# Designing a minibinder for a Chitinivorax phospholipid transport protein

The target is the phospholipid transport system transporter-binding protein from Chitinivorax, possibly one domain of it.

Target sequence: MRISLSGNLTYREAAKVLEQVTEQLTTPETVLDMQAVGDVDSSVIALLLAWMRRANERSIILRCERAPDNVLSLAALYGTESLLPLTGRHE

Starting binder: SSDEEIEQALLEAKATVKKAASAYKEVRKGGSHSREEKEEVKKALREAWLEFLMLFLEYASKSELPEEVIEAFGSADRIMRKRPRDF

This is the structural model for those sequences.
Amino acid sequence: MRISLSGNLTYREAAKVLEQVTEQLTTPETVLDMQAVGDVDSSVIALLLAWMRRANERSIILRCERAPDNVLSLAALYGTESLLPLTGRHE
Amino acid sequence: SSDEEIEQALLEAKATVKKAASAYKEVRKGGSHSREEKEEVKKALREAWLEFLMLFLEYASKSELPEEVIEAFGSADRIMRKRPRDF
């Protein structure tokens, strides 16, 4: 299953976006496509970590594809690159 | 209850962020702090902020946060996301 993220991923929208994506975590393999993501703040890293935790609880393999540079920069800033599957691989 | 535990953890994490932000503000103002001191303080602020954001998301899924708390988030996050200029 592929979930396309779009628009801004900022703290004001974080709780709503968290719920919307979490409700779609229903298949054993899910890809978050981040190509259309606009502005972000630090909440994007918290969102990704939360989605990883919820996917793990549901035995779902969650991957991210096409994360923009602003997201990758924040992941590096927080030292969370090894915890987040931000480089997609086709299997 | 688990809601009270989350609220208490949020209050403690907020206090940690406030303390780290005050330390960062002092280090930024001071001309006598080493690069290592400045980086250590920035690291502490980043770690405290991320922990607070994780608790915030858990809490927000159960209840709404007051607007003044949301405003404080935005202000702190803008400070941390600002790219440090090379010194």

All structures and effects on binding here are computed predictions, not measurements.

## Helix 2 and the end of helix 3

Round 1 makes L57R, and the prediction suggests poorer binding. In the starting design, our first parent, L57 on binder helix 2 lies against target A14, A46 and L47. With arginine there, no reliable binding arrangement emerges, probably because this nonpolar patch cannot accommodate a long, charged side chain. Leucine stays.

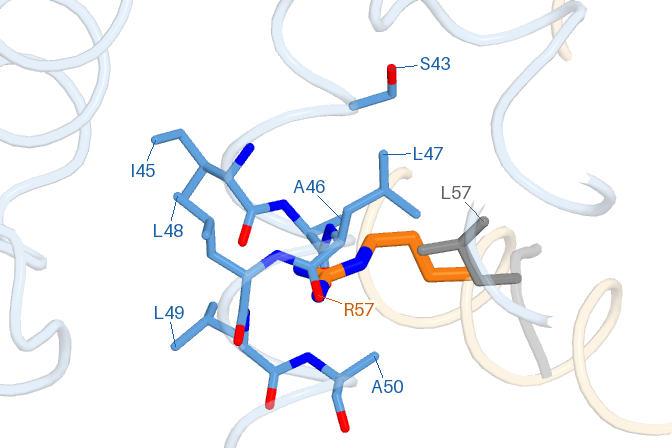
L57R overlaid on the parent's pose near target A46 and L47, with the old side chain gray, the new one orange and target residues blue. Dashes in these pictures mark polar contacts in a single prediction; some don't hold up in repeat predictions, and the text doesn't count them.

In round 2, P84L places the design far above the parent in predicted binding. The proline, on binder helix 3, has no consistent contact, whereas leucine rests on target L77 and Y78. Binder R81 and R85 also reach target L77, and binder R46 moves its backbone hydrogen bond from target L77 to Y78. Added hydrophobic contact is the likely benefit, perhaps helped by removing a proline from a helix. This becomes the parent.

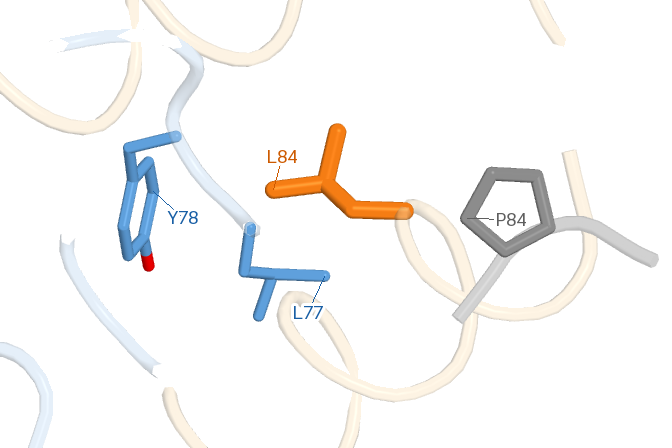
P84L beside target L77 and Y78, with the old binder overlaid on the new pose.

Round 3 pairs R46L with L50Y, and predicted affinity drops sharply. In the parent's helix 2, R46 hydrogen-bonds to the backbone of target Y78, and L50 nestles against target I45 and Y78. The variant cannot be placed on the target with confidence. The lost hydrogen bond, the bulkier tyrosine or both could be responsible. Neither mutation is kept.

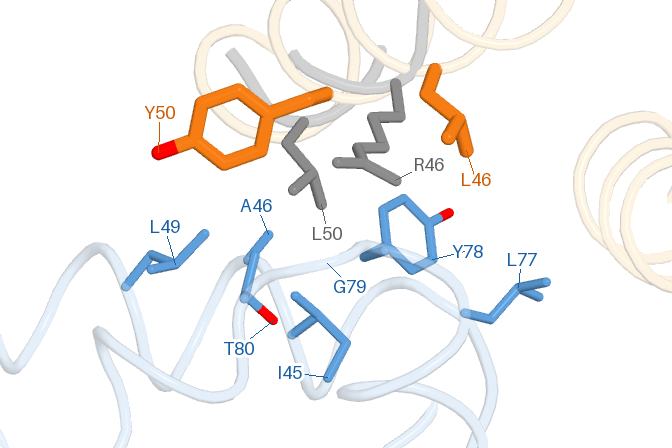
R46L and L50Y near target I45, L77 and Y78.

With M54I in round 4, the binder is expected to bind better. Methionine on helix 2 touches target A46, L49 and A50, while isoleucine touches only A46 and L49. The contacts alone do not explain the gain, though a compact, less flexible side chain may suit this surface. M54I joins the parent.

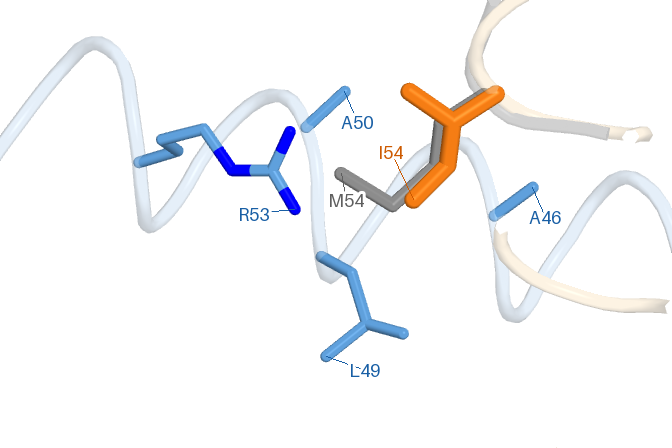
M54I beside target A46, L49 and A50.

## Around target Y11, S42 and Y78

Round 5 tries D77Y, and modelling suggests much poorer binding. D77, on binder helix 3, hydrogen-bonds to both the side chain and backbone of target S42, despite lying near the negatively charged target D41. Tyrosine removes that charge conflict but keeps only the backbone bond, and binder W49 loses hold of target Y78. The aspartate's close polar fit seems to outweigh the repulsion, and it stays.

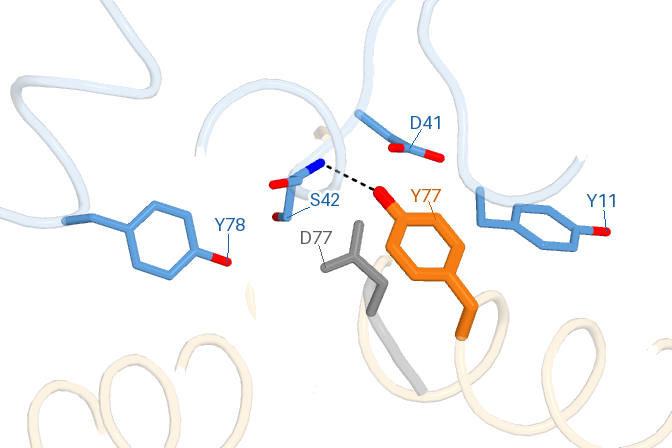
D77Y near target D41 and S42.

In round 6, W49T falls far below the parent in predicted binding. The tryptophan on binder helix 2 both leans on target Y78 and hydrogen-bonds to it. Threonine still touches that tyrosine but loses the bond, and binder L50 and I54 lose some packing. A small side chain apparently cannot replace the broad indole ring, so W49 remains.

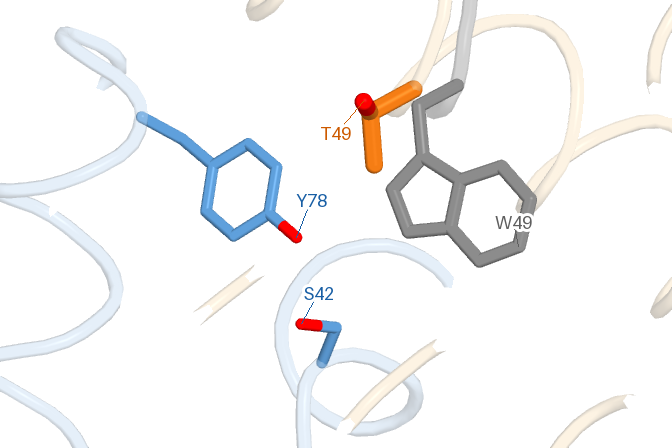
W49T near target S42 and Y78.

Round 7 brings F73W, and predicted affinity holds about steady. The phenylalanine on binder helix 3 lies against target Y11. Tryptophan does too, and also reaches target D41 and S43. There seems to be room for the larger ring but little reward, and the parent is unchanged.

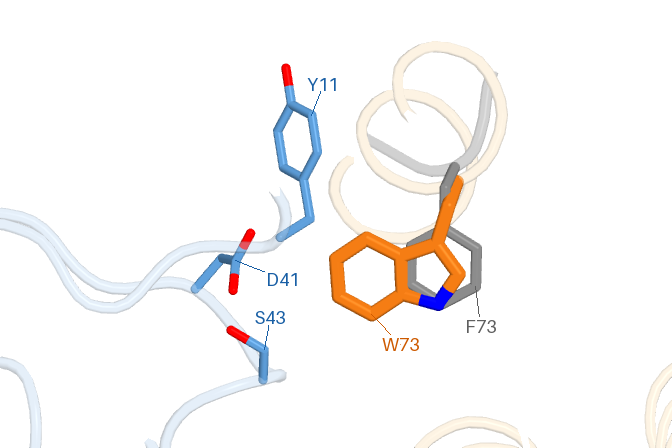
F73W beside target Y11, D41 and S43.

With R46F in round 8, the binder is expected to bind far worse. Phenylalanine still packs against target Y78, but cannot donate the arginine's hydrogen bond to its backbone. Together with round 3, this suggests that binder position 46 needs a polar donor. The mutation is dropped.

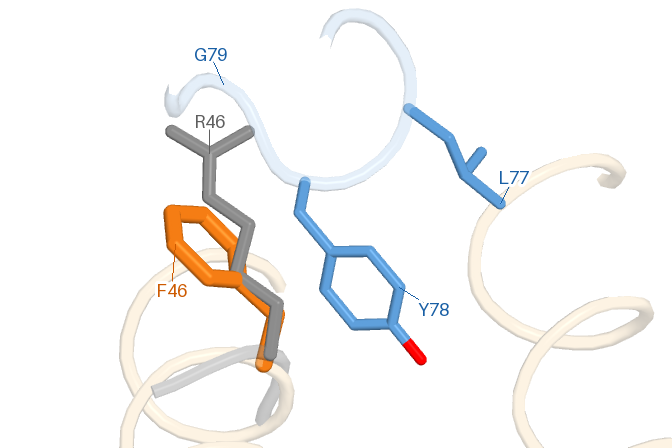
R46F near target L77, Y78 and G79.

Round 9 combines I54L and F73K, and the prediction suggests essentially unchanged binding. Leucine keeps the isoleucine's contacts with target A46 and L49 and adds A50 and R53. Lysine stays against target Y11, forms a salt bridge with target D41 and hydrogen-bonds to target S42. However, the binder shifts, and its W49 loses the hydrogen bond to target Y78. Gains and losses may cancel, and neither mutation is carried forward.

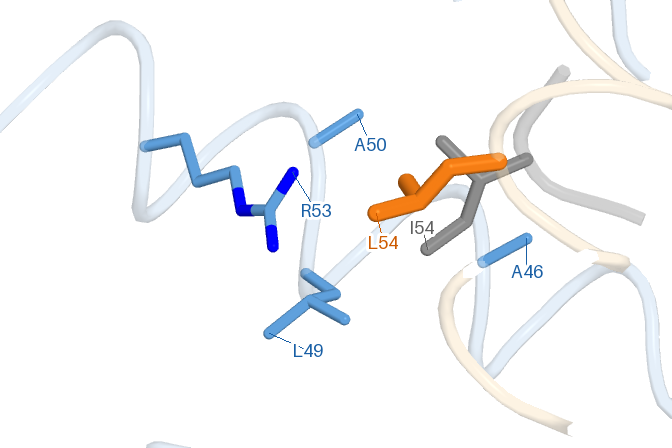
I54L beside target A46, L49, A50 and R53.

In round 10, L53K comes out about level with the parent in predicted binding. Leucine on binder helix 2 touches target S42. Lysine extends to target S43 and A46 as well, hydrogen-bonding to S43. Meanwhile, binder W49 parts from target Y78 and binder E67 loses its salt bridge to target R12, which may offset the gain. Leucine stays.

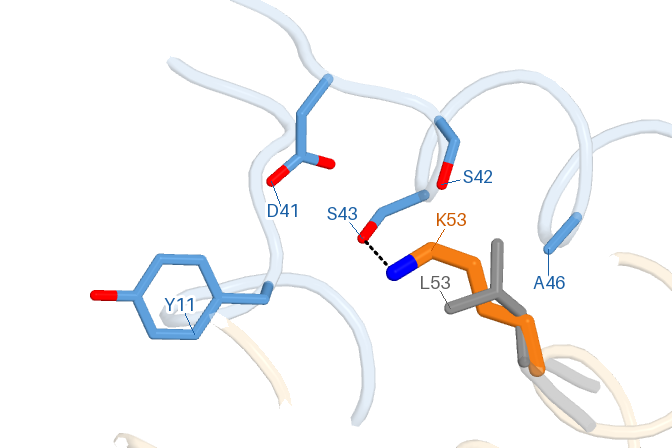
L53K near target S42, S43 and A46.

Round 11 makes R81A, and predicted affinity is largely maintained. The arginine on binder helix 3 lies along target L74 and L77, while alanine only grazes target S42 and L77. Binder E71 picks up a hydrogen bond to target Y11 as binder W49 loses its own to Y78. The arginine's packing appears dispensable, but with no gain the parent stands.

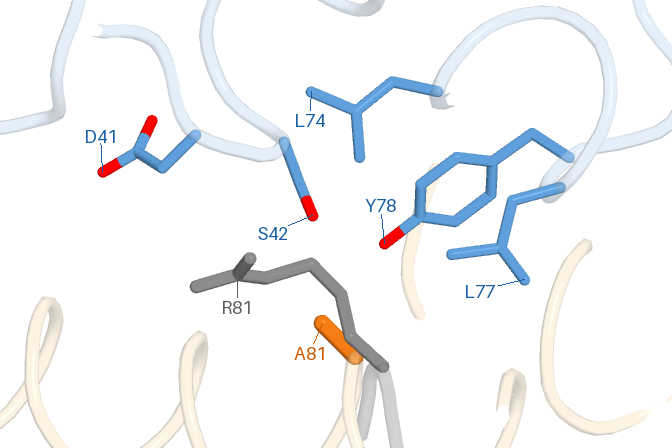
R81A near target S42, L74 and L77.

With R46Q and G74E together in round 12, the binder is expected to bind better. Glutamine stays against target Y78 and remains a backbone hydrogen-bond donor, now to target L77. On binder helix 3, G74 scarcely reaches target Y11, whereas glutamate forms a salt bridge with target R12. Both changes make chemical sense, but neither is tested alone, so the credit cannot be divided. Both enter the parent.

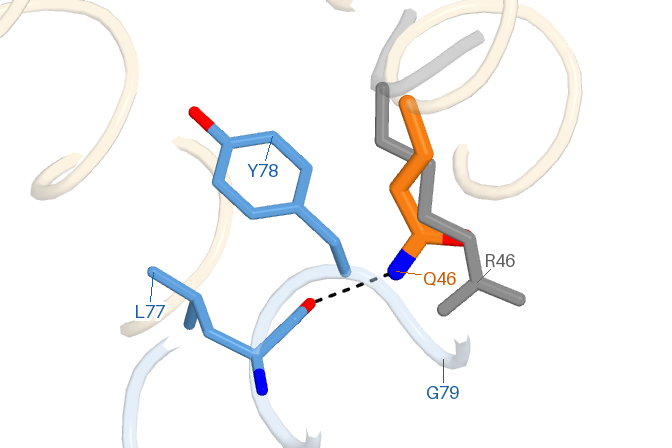
R46Q near target L77, Y78 and G79.

Round 13 pairs L53V with I70Q, and modelling suggests poorer binding. Binder L53, which in this parent touches target Y11 and S42, gives way to a valine touching target A46. On binder helix 3, I70 packs against target R12; glutamine adds a hydrogen bond to it and contact with target Y11. Yet binder D77 loses the hydrogen bond it now makes to Y11. This round alone cannot separate the mutations, and both are dropped.

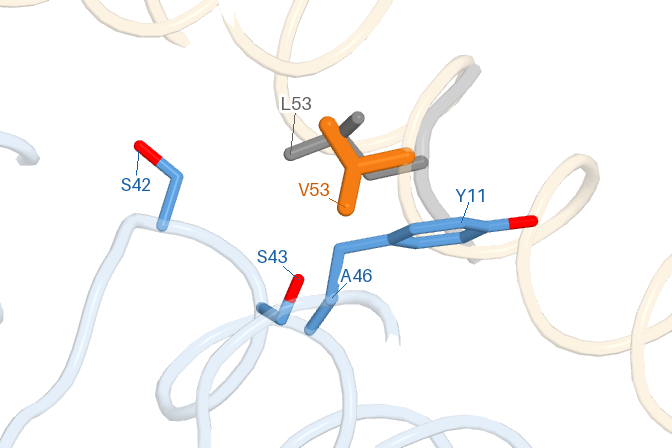
L53V among target Y11, S42, S43 and A46.

## The contact with target L77 and Y78

In round 14, L84G lands far below the parent in predicted binding. Leucine covers target L77 and Y78, but glycine hardly brushes L77, and binder E51 also loses a salt bridge to target R53. Proline and glycine both fare much worse than leucine here, consistent with a need for hydrophobic packing, a stable helix or both. L84 stays.

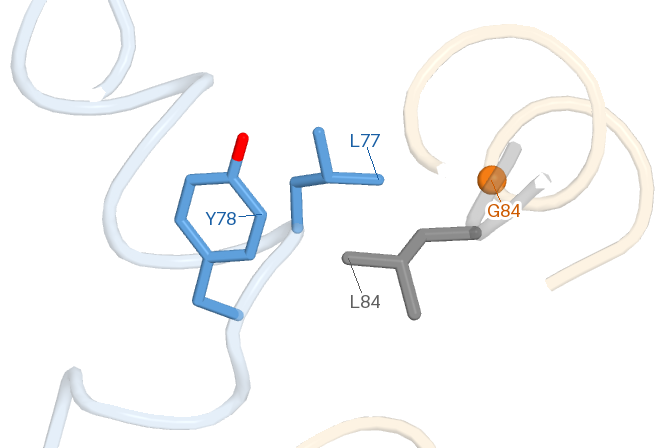
L84G beside target L77 and Y78.

## Around target S42 and A46

Round 15 tries L53M, and predicted affinity worsens. Methionine keeps the leucine's contacts with target Y11 and S42 and stretches to target Y78, but binder D77 loses its hydrogen bond to the S42 backbone. That disturbance may be the cost. Length alone is an unlikely explanation, since lysine is tolerated in round 10. The parent stands.

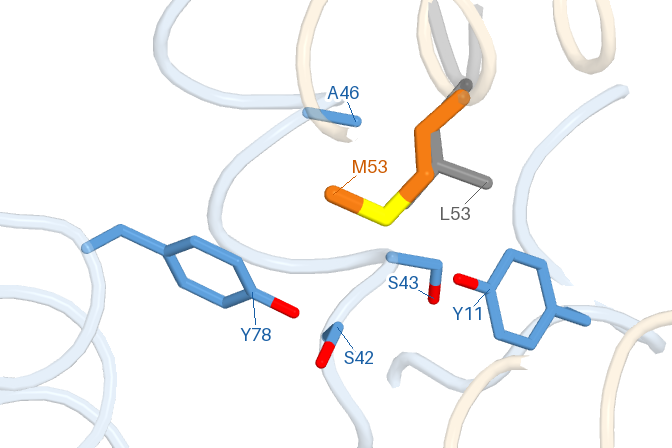
L53M among target Y11, S42 and Y78.

With D77E in round 16, the binder is expected to bind worse. Glutamate preserves the hydrogen bonds to target S42, but loses the aspartate's bond to target Y11 and presses against the like-charged target D41. An extra methylene seems enough to spoil the fit, so aspartate is retained.

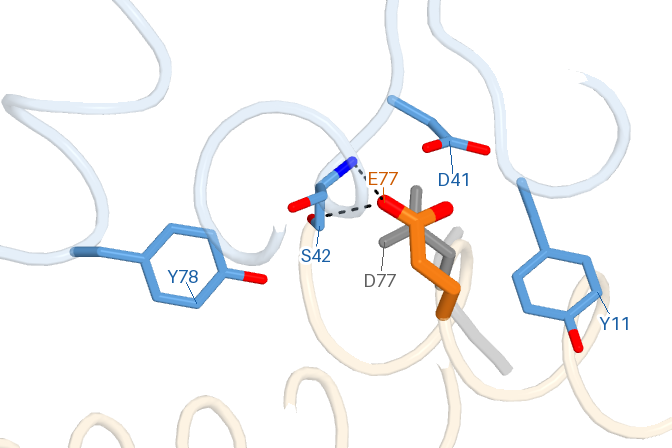
D77E near target Y11, D41 and S42.

Round 17 makes D77K, and the prediction suggests much poorer binding. A positive charge might seem a natural partner for target D41, but lysine makes only glancing contact with it and gives up the hydrogen bonds to target Y11 and S42. As with tyrosine and glutamate, the larger side chain apparently cannot reproduce the aspartate's geometry. D77 stays.

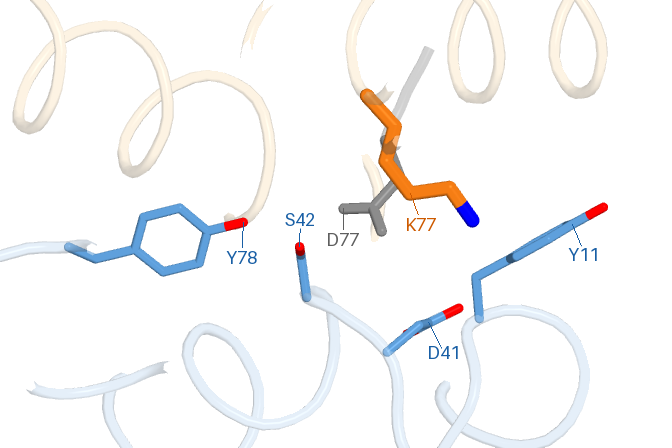
D77K near target Y11, D41 and S42.

In round 18, L53V alone sits about level with the parent in predicted binding. Valine keeps contact with target Y11 and trades target S42 for S43 and A46. Because it is tolerated by itself, the loss in round 13 probably comes from I70Q or from the combination. The parent is unchanged.

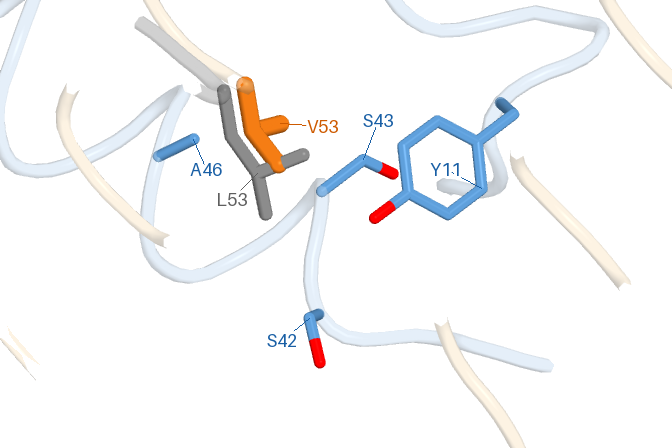
L53V among target Y11, S42, S43 and A46.

Round 19 brings I54Y, and predicted affinity declines. Isoleucine sits on target A46 and L49, whereas tyrosine leaves both for target A50 and R53. The ring is probably too bulky for the spot that the aliphatic side chains occupy. Isoleucine stays.

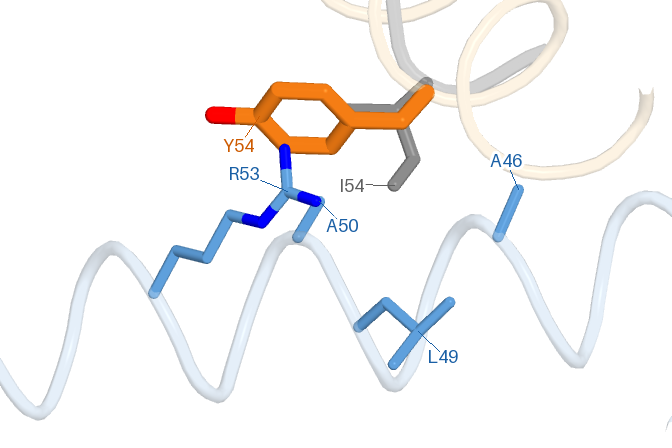
I54Y near target A46, L49, A50 and R53.

## What the target wants

The best design is the parent from round 12, carrying R46Q, M54I, G74E and P84L. It has a confidently modelled interface and is predicted to bind far better than the start.

Final binder: SSDEEIEQALLEAKATVKKAASAYKEVRKGGSHSREEKEEVKKALQEAWLEFLILFLEYASKSELPEEVIEAFESADRIMRKRLRDF

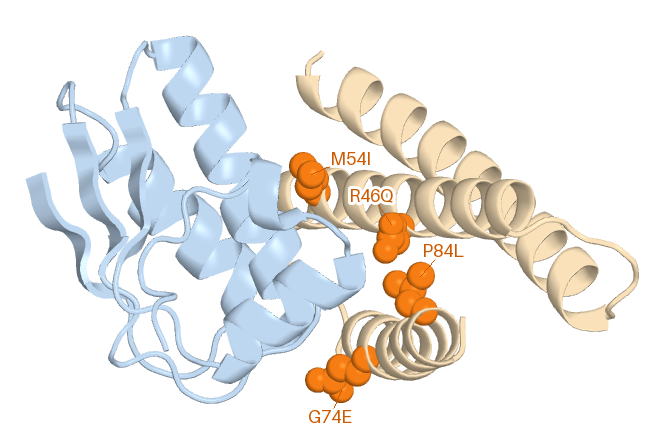
The whole final complex, with the target pale blue, the binder pale orange and side chains that differ from the start as orange spheres.

The predictions favor a binder that covers the target's nonpolar surface with well-fitted side chains. On the binder, that means leucine at 84 against target L77 and Y78, tryptophan at 49 against target Y78, a compact aliphatic residue such as isoleucine at 54 against target A46 and L49, and leucine at 57 against target A14, A46 and L47. Binder L50 also packs in this region, though it is never varied alone.

They also favor precise polar contacts: aspartate at binder position 77 for target Y11 and S42, and a donor such as glutamine or arginine at 46 for the target backbone at L77 or Y78. Binder E67 and E74 complement target R12, although their separate contributions are untested. Binder positions 73 and 81 look permissive, and 53 accepts lysine or valine.

The binder changes to avoid, by these predictions, are arginine at 57, a hydrophobic residue at 46, threonine at 49, methionine at 53, tyrosine at 54, proline or glycine at 84, probably glutamine at 70, and larger replacements for D77, even those that remove its charge conflict with target D41.